User: What surface of the target does this nanobody cover?

Expert: The target is a DUF835 domain-containing protein from Acidiplasma. The nanobody's CDR3 runs along a strand near the target's N-terminus, while CDR2 lies against neighbouring helices. All structures and binding effects here are computed, not measured.

User: These are the sequences, with the nanobody numbered sequentially rather than by an antibody scheme.

Target: MGFLRIIKTDRSSINSLLSRYKIGKILISDGIILDKTVLNYNVKIQRVLTPYQLENILINSHEGSFLIVISTITLESWDTMELSVVSDLIRRMVAYGNDIVINLAGPETLNCEMIQ

Starting nanobody: EVQLVESGGGLVEAGGSLRLSCVASGLTPSIDDMAWFRQVPGQEREFVSHIYTRIFFIYYADSVKGRFTISRDNAKNAMYLQMNELKPDDTAVYYCAADNGDEVDVFKPEWYDFWGQGTQVTVSS

Each mutant is compared with the reference, the best design so far. What happens with Ile55Val and Phe107Glu?

Expert: Ile55 in CDR2 rests on the target's helical Leu75 and Glu76, and Phe107 in CDR3 on its Leu4, Arg91 and Val94. Predicted affinity rises, and this mutant becomes the reference. Val55 keeps both contacts, while Glu107 only grazes target Met1 and Val94. The binder's Phe57 and Ile58 now reach target Ser87, and its Tyr59 meets Arg91. Removing the bulky ring may let CDR2 settle against the helix, though neither mutation is tested alone.

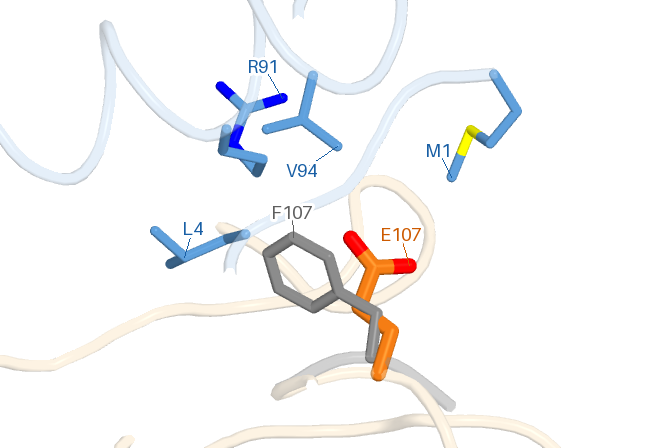
Phe107Glu near target Met1, Leu4, Arg91 and Val94, with the old side chain gray, the new one orange and target residues blue. In every panel, a dashed line is a polar contact in that particular model; a bond that most other predictions lack is treated as absent in the text.

User: What about lengthening two CDR3 acids, with Asp99Glu and Asp105Glu?

Expert: Asp99 forms a salt bridge with target Lys8, and Asp105 with target Arg5. Predicted affinity stays about level, so the reference stands. Glu99 hardly reaches Lys8, but Glu105 keeps its bridge and adds contact with target Phe3. Small losses and gains may cancel.

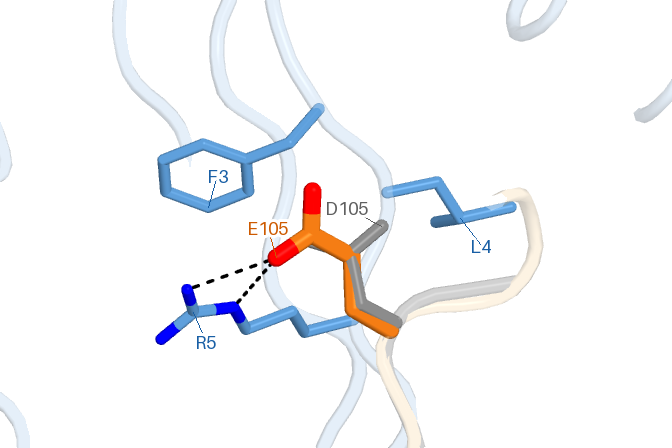
Asp105Glu beside target Phe3, Leu4 and Arg5.

User: Val55 sits on target Leu75 and Glu76, and Glu107 skims Met1 and Val94. How do Val55Gly and Glu107Gln fare?

Expert: The pair is expected to reduce affinity and is set aside. Gln107 makes the same faint contacts, but glycine has no side chain to cover Leu75. Lost hydrophobic packing is a plausible cause, although the missing charge at 107 could contribute.

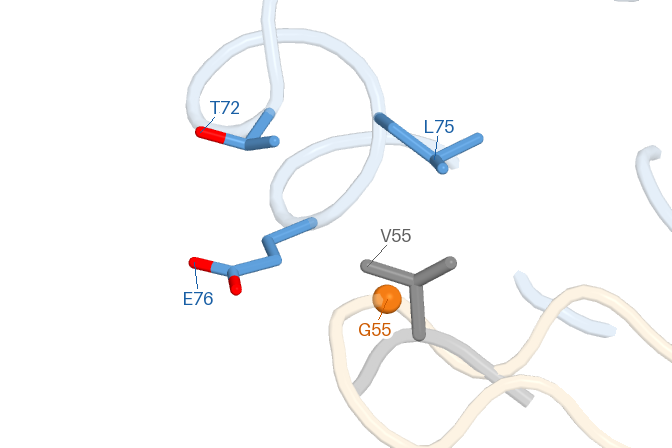
Val55Gly with target Thr72, Leu75 and Glu76.

User: What does Glu103Arg do?

Expert: Glu103 in CDR3 lies against target Ile7, forms a salt bridge with Arg20 and hydrogen-bonds to Tyr21. Predicted affinity falls sharply, and the mutant has no reliable docked position. The charge reversal probably replaces attraction to Arg20 with repulsion, on a surface already rich in basic residues.

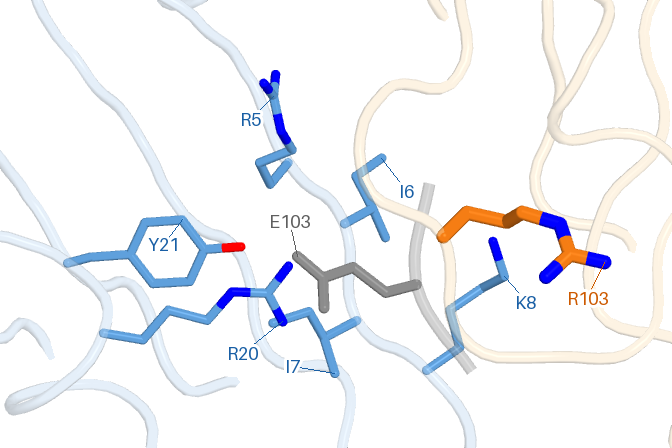
Glu103Arg among target Arg5, Ile6, Ile7, Lys8, Arg20 and Tyr21.

User: And Val104Ile with Val106Ile?

Expert: These CDR3 valines pair with the target strand through backbone hydrogen bonds, Val104 to Ile6 and Val106 to Leu4. Val106 also nestles against both side chains. The mutations are expected to reduce affinity greatly. Ile104 keeps its backbone bond, whereas Ile106 loses its own while still touching Leu4 and Ile6. An extra methyl group at 106 may pry the strands apart.

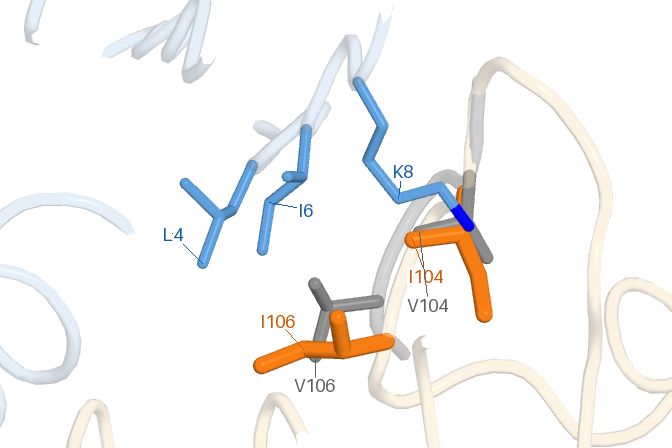
Val104Ile and Val106Ile alongside target Leu4, Ile6 and Lys8.

User: In the reference, CDR2's Arg54 only brushes target Glu76. Does Arg54Tyr matter?

Expert: Predicted affinity falls, so arginine stays. Tyrosine brushes Glu76 too, and the contacts alone don't explain the difference. A positive charge near that acid may help even without a steady salt bridge.

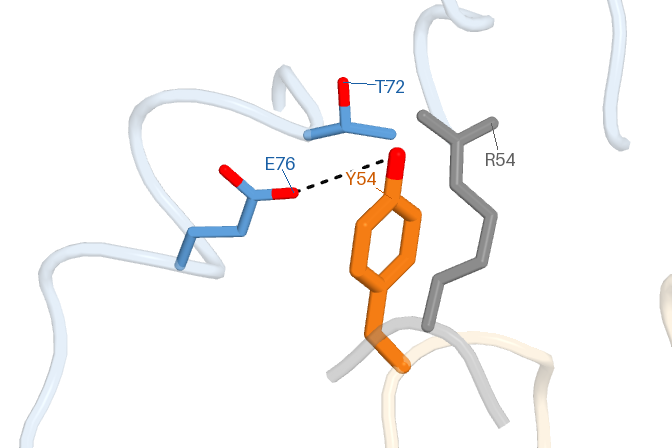
Arg54Tyr near target Thr72 and Glu76.

User: Suppose Val104Ile is combined with Asp32Gln.

Expert: Asp32 in CDR1 leans on target Lys8, and Val104 holds target Ile6 through the backbone. This combination is expected to enhance affinity and becomes the reference. Gln32 makes little contact, and the binder's Asp99 loses its bridge to Lys8. However, Ile104 keeps the backbone bond and now presses against Ile6, as does the binder's Phe57. Better hydrophobic burial could explain the gain, though Gln32 may share the credit. It also suggests that Val106Ile was the trouble in the earlier pair.

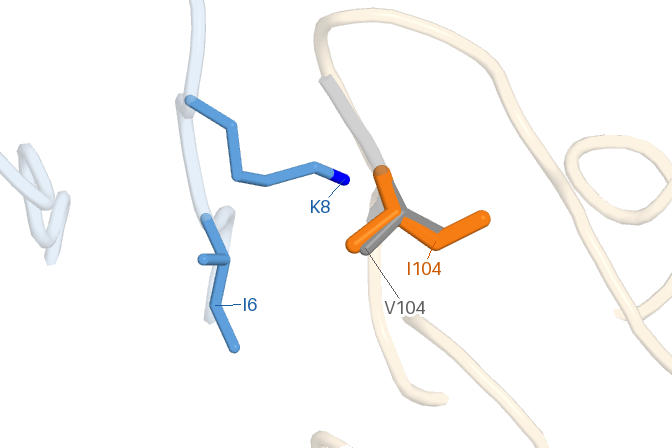
Val104Ile next to target Ile6 and Lys8.

User: What comes of Phe56Gly, which removes a CDR2 ring lying on target Thr80?

Expert: Predicted affinity rises, making this the new reference. Gly56 has no lasting contact with the target, and the binder's Gly101 loses a backbone hydrogen bond to target Lys8, so contacts don't account for the gain. Perhaps glycine lets the loop turn with less strain.

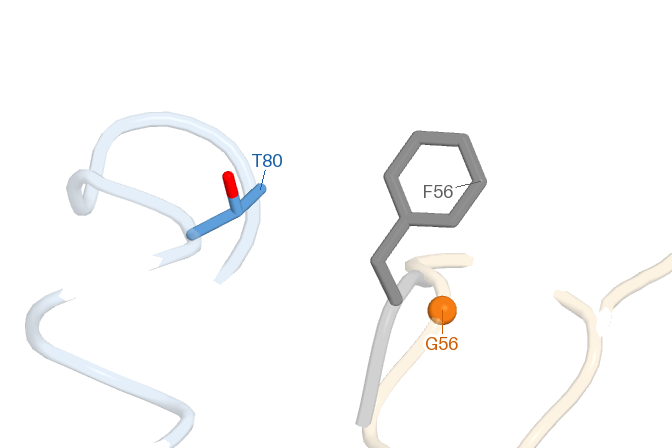
Phe56Gly beside target Thr80.

User: How about two other CDR2 aromatics, with Tyr52His and Phe57Ser?

Expert: Tyr52 lies against target Lys8 and Leu104, while Phe57 covers target Ile6, Leu83 and Ser87. Predicted affinity falls steeply, and no dependable pose emerges. Smaller, more polar side chains probably leave this largely hydrophobic patch unfilled, but the two effects cannot be separated.

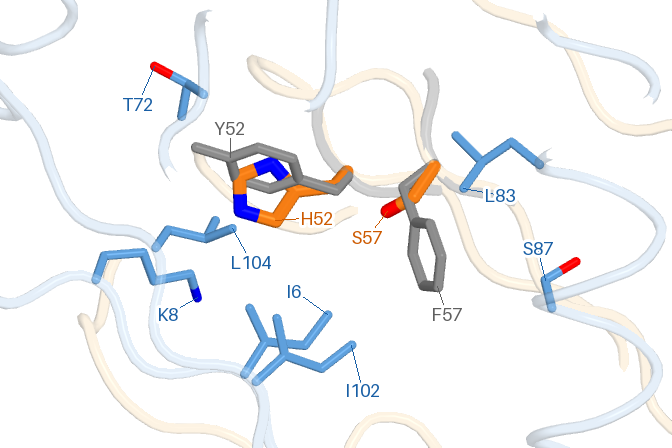
Phe57Ser and Tyr52His, laid onto the earlier design's pose, with target Ile6, Lys8, Thr72, Leu83, Ser87, Ile102 and Leu104.

User: What is predicted for Ser30Arg and Tyr59Phe?

Expert: Ser30 in CDR1 has no regular contact, and Tyr59 in CDR2 rests on target Leu4, Ile90 and Arg91. Affinity is expected to remain much the same, and neither mutation is kept. Arg30 finds no partner, while Phe59 retains those contacts and adds target Ser87. The ring seems to matter more than its hydroxyl.

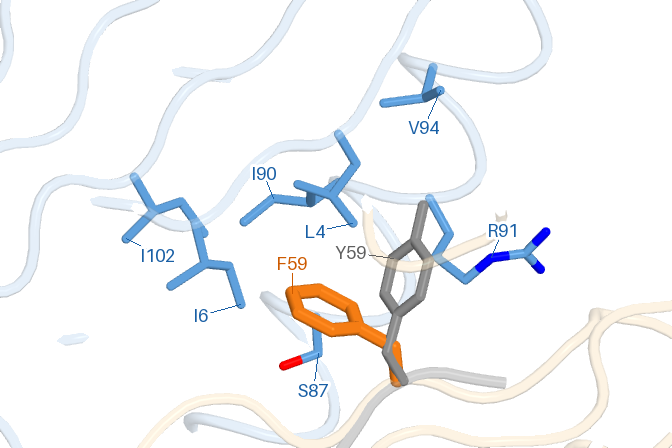
Tyr59Phe with target Leu4, Ile6, Ser87, Ile90, Arg91, Val94 and Ile102.

User: Val55 covers target Leu75 and Glu76, and Ile104 grips Ile6. What follows from Val55His and Ile104Met?

Expert: A large fall in predicted affinity, with no trustworthy placement of the nanobody. Histidine may be too bulky and polar for the spot on Leu75, or flexible methionine may support the strand pairing less well than a beta-branched residue. Either could be responsible.

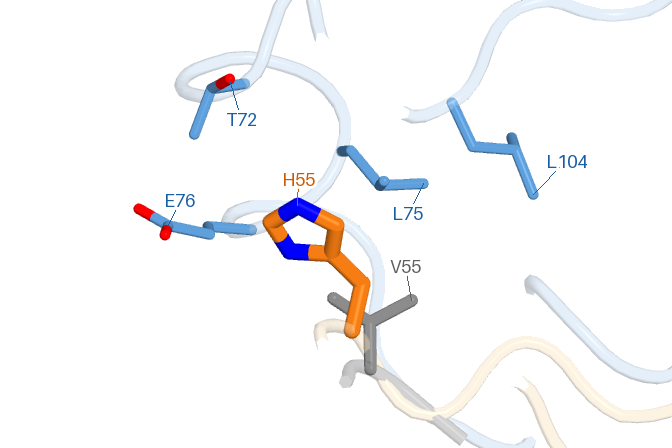
Val55His near target Thr72, Leu75, Glu76 and Leu104.

User: And Pro29Gly together with Asp105Leu?

Expert: Pro29 in CDR1 makes no steady contact, while Asp105 lies against target Arg5 and pairs with its charge. The mutant is expected to reduce affinity substantially. Gly29 stays out of contact. Leu105 touches target Phe3 and Arg5 but cannot form the salt bridge, and neighbouring Ile104 loses its packing on target Ile6. The missing charge is a likely cause, though a looser CDR1 may contribute.

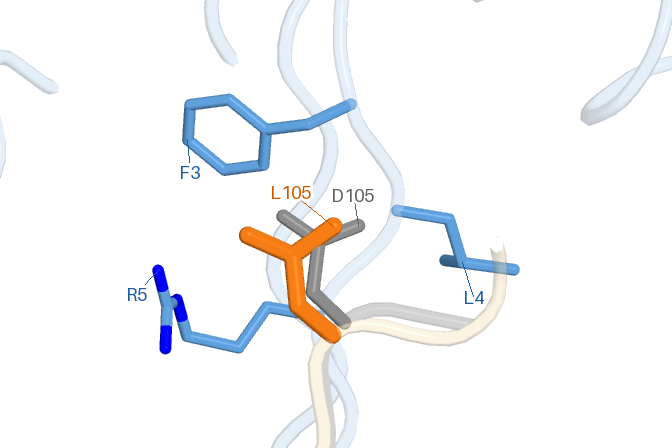
Asp105Leu against target Phe3, Leu4 and Arg5.

User: How do Ile58Lys and Ile104Leu compare with the reference?

Expert: Ile58 in CDR2 makes a backbone hydrogen bond to target Ser87, and Ile104 both bonds to and packs against target Ile6. Predicted affinity is essentially unchanged, so the reference remains. Both backbone bonds survive, as they need no particular side chain. Leu104 gives up the packing on Ile6, but the binder's Asp33, Asp99 and Gly101 regain contacts with target Lys8, which may compensate.

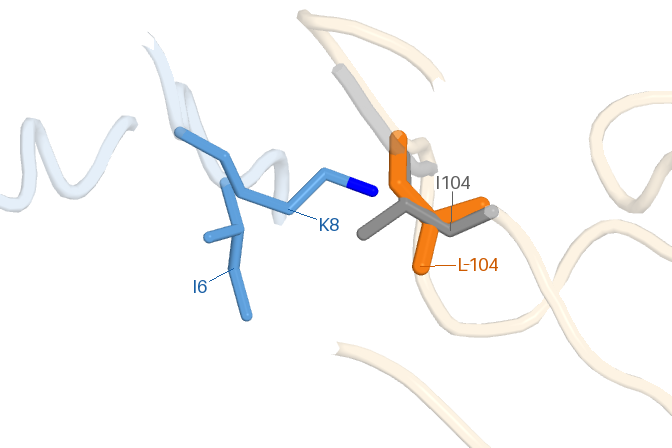
Ile104Leu beside target Ile6 and Lys8.

User: What about Val55Arg and Asp102Asn?

Expert: Val55 rests on target Leu75 and Glu76. Asp102 in CDR3 pairs its backbone with target Lys8 and touches Thr9. Predicted affinity falls a long way, and the nanobody shifts position. Neither new residue holds a contact, and the binder's framework Lys65 loses its salt bridge to target Asp88. Arginine may not fit the space valine fills, and asparagine removes a charge from a basic neighbourhood.

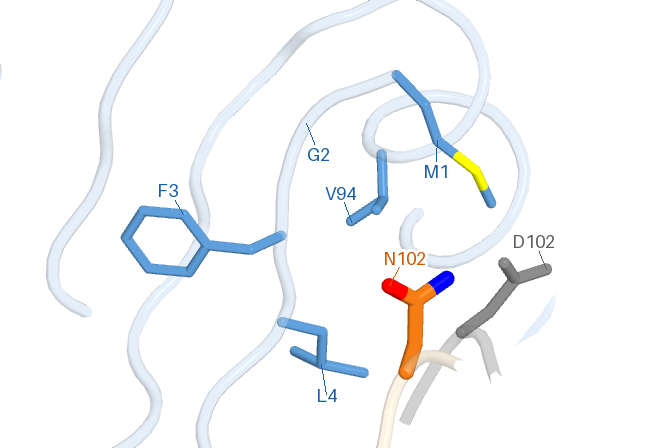
Asp102Asn, with the old binder laid onto the new pose, and target Met1, Gly2, Phe3, Leu4 and Val94.

User: What if Asp105, the partner of target Arg5, changes alone, as Asp105Trp?

Expert: That is expected to reduce affinity severely. Trp105 lies on target Phe3 and Arg5 without a salt bridge, and the binder's Trp111 loses contact with Arg5. The binder's Glu103 picks up a bridge to Arg5, apparently too little to compensate. Since glutamate is tolerated at 105 and both hydrophobic replacements accompany large losses, this position probably needs an acid.

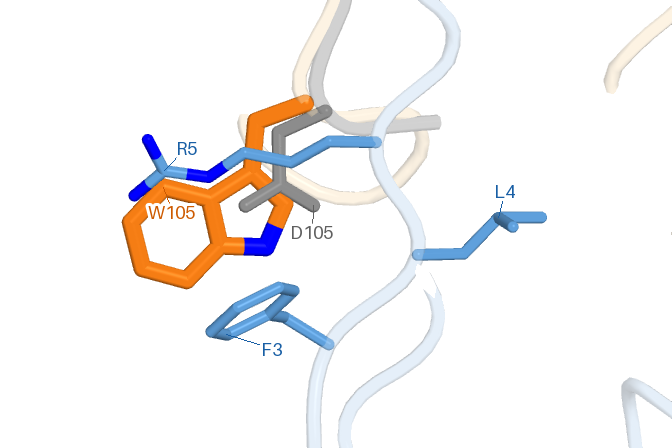
Asp105Trp with target Phe3, Leu4 and Arg5.

User: Arg54 lightly touches target Thr72 and Glu76, and Glu107 grazes Met1 and Val94. What do Arg54Ser and Glu107Gln do?

Expert: Predicted affinity falls heavily. Ser54 has no stable contact, and Gln107 just skims Val94. Such faint contacts explain little, but every mutant that removes either charge from its reference fares worse, so longer-range electrostatics may be involved.

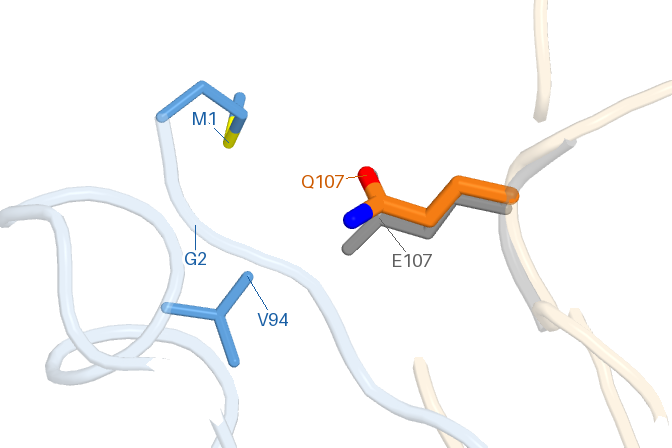
Glu107Gln near target Met1, Gly2 and Val94.

User: Which design is best overall?

Expert: The reference carrying Asp32Gln, Ile55Val, Phe56Gly, Val104Ile and Phe107Glu. Its predicted affinity is far above the starting nanobody's, and its interface is modelled with confidence.

Final nanobody: EVQLVESGGGLVEAGGSLRLSCVASGLTPSIQDMAWFRQVPGQEREFVSHIYTRVGFIYYADSVKGRFTISRDNAKNAMYLQMNELKPDDTAVYYCAADNGDEIDVEKPEWYDFWGQGTQVTVSS

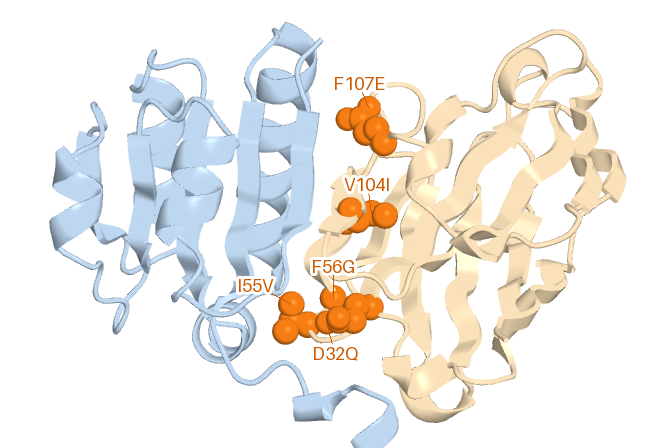
The final complex, with the target pale blue, the binder pale orange and side chains that differ from the start as orange spheres.

User: So what does this target want from a binder?

Expert: The predictions favor a CDR3 that pairs its backbone with target Leu4, Ile6 and Lys8, using valine at binder position 106 and isoleucine, or perhaps leucine, at 104. They favor acids at binder 103 and 105, facing target Arg20 and Arg5, and less certainly at 102 and 107.

In CDR2, they favor aromatic rings at 52, 57 and 59 over the hydrophobic surface formed by target Leu4, Ile6, Leu83, Ile90 and Leu104. Binder position 55 suits a compact hydrophobic residue on target Leu75, with arginine at 54 and glycine at 56.

The clearest things to avoid are a positive charge at 103 and a bulky hydrophobic residue at 105. Paired mutations also argue against enlarging 106, shrinking the rings at 52 and 57, and putting glycine or a large polar residue at 55.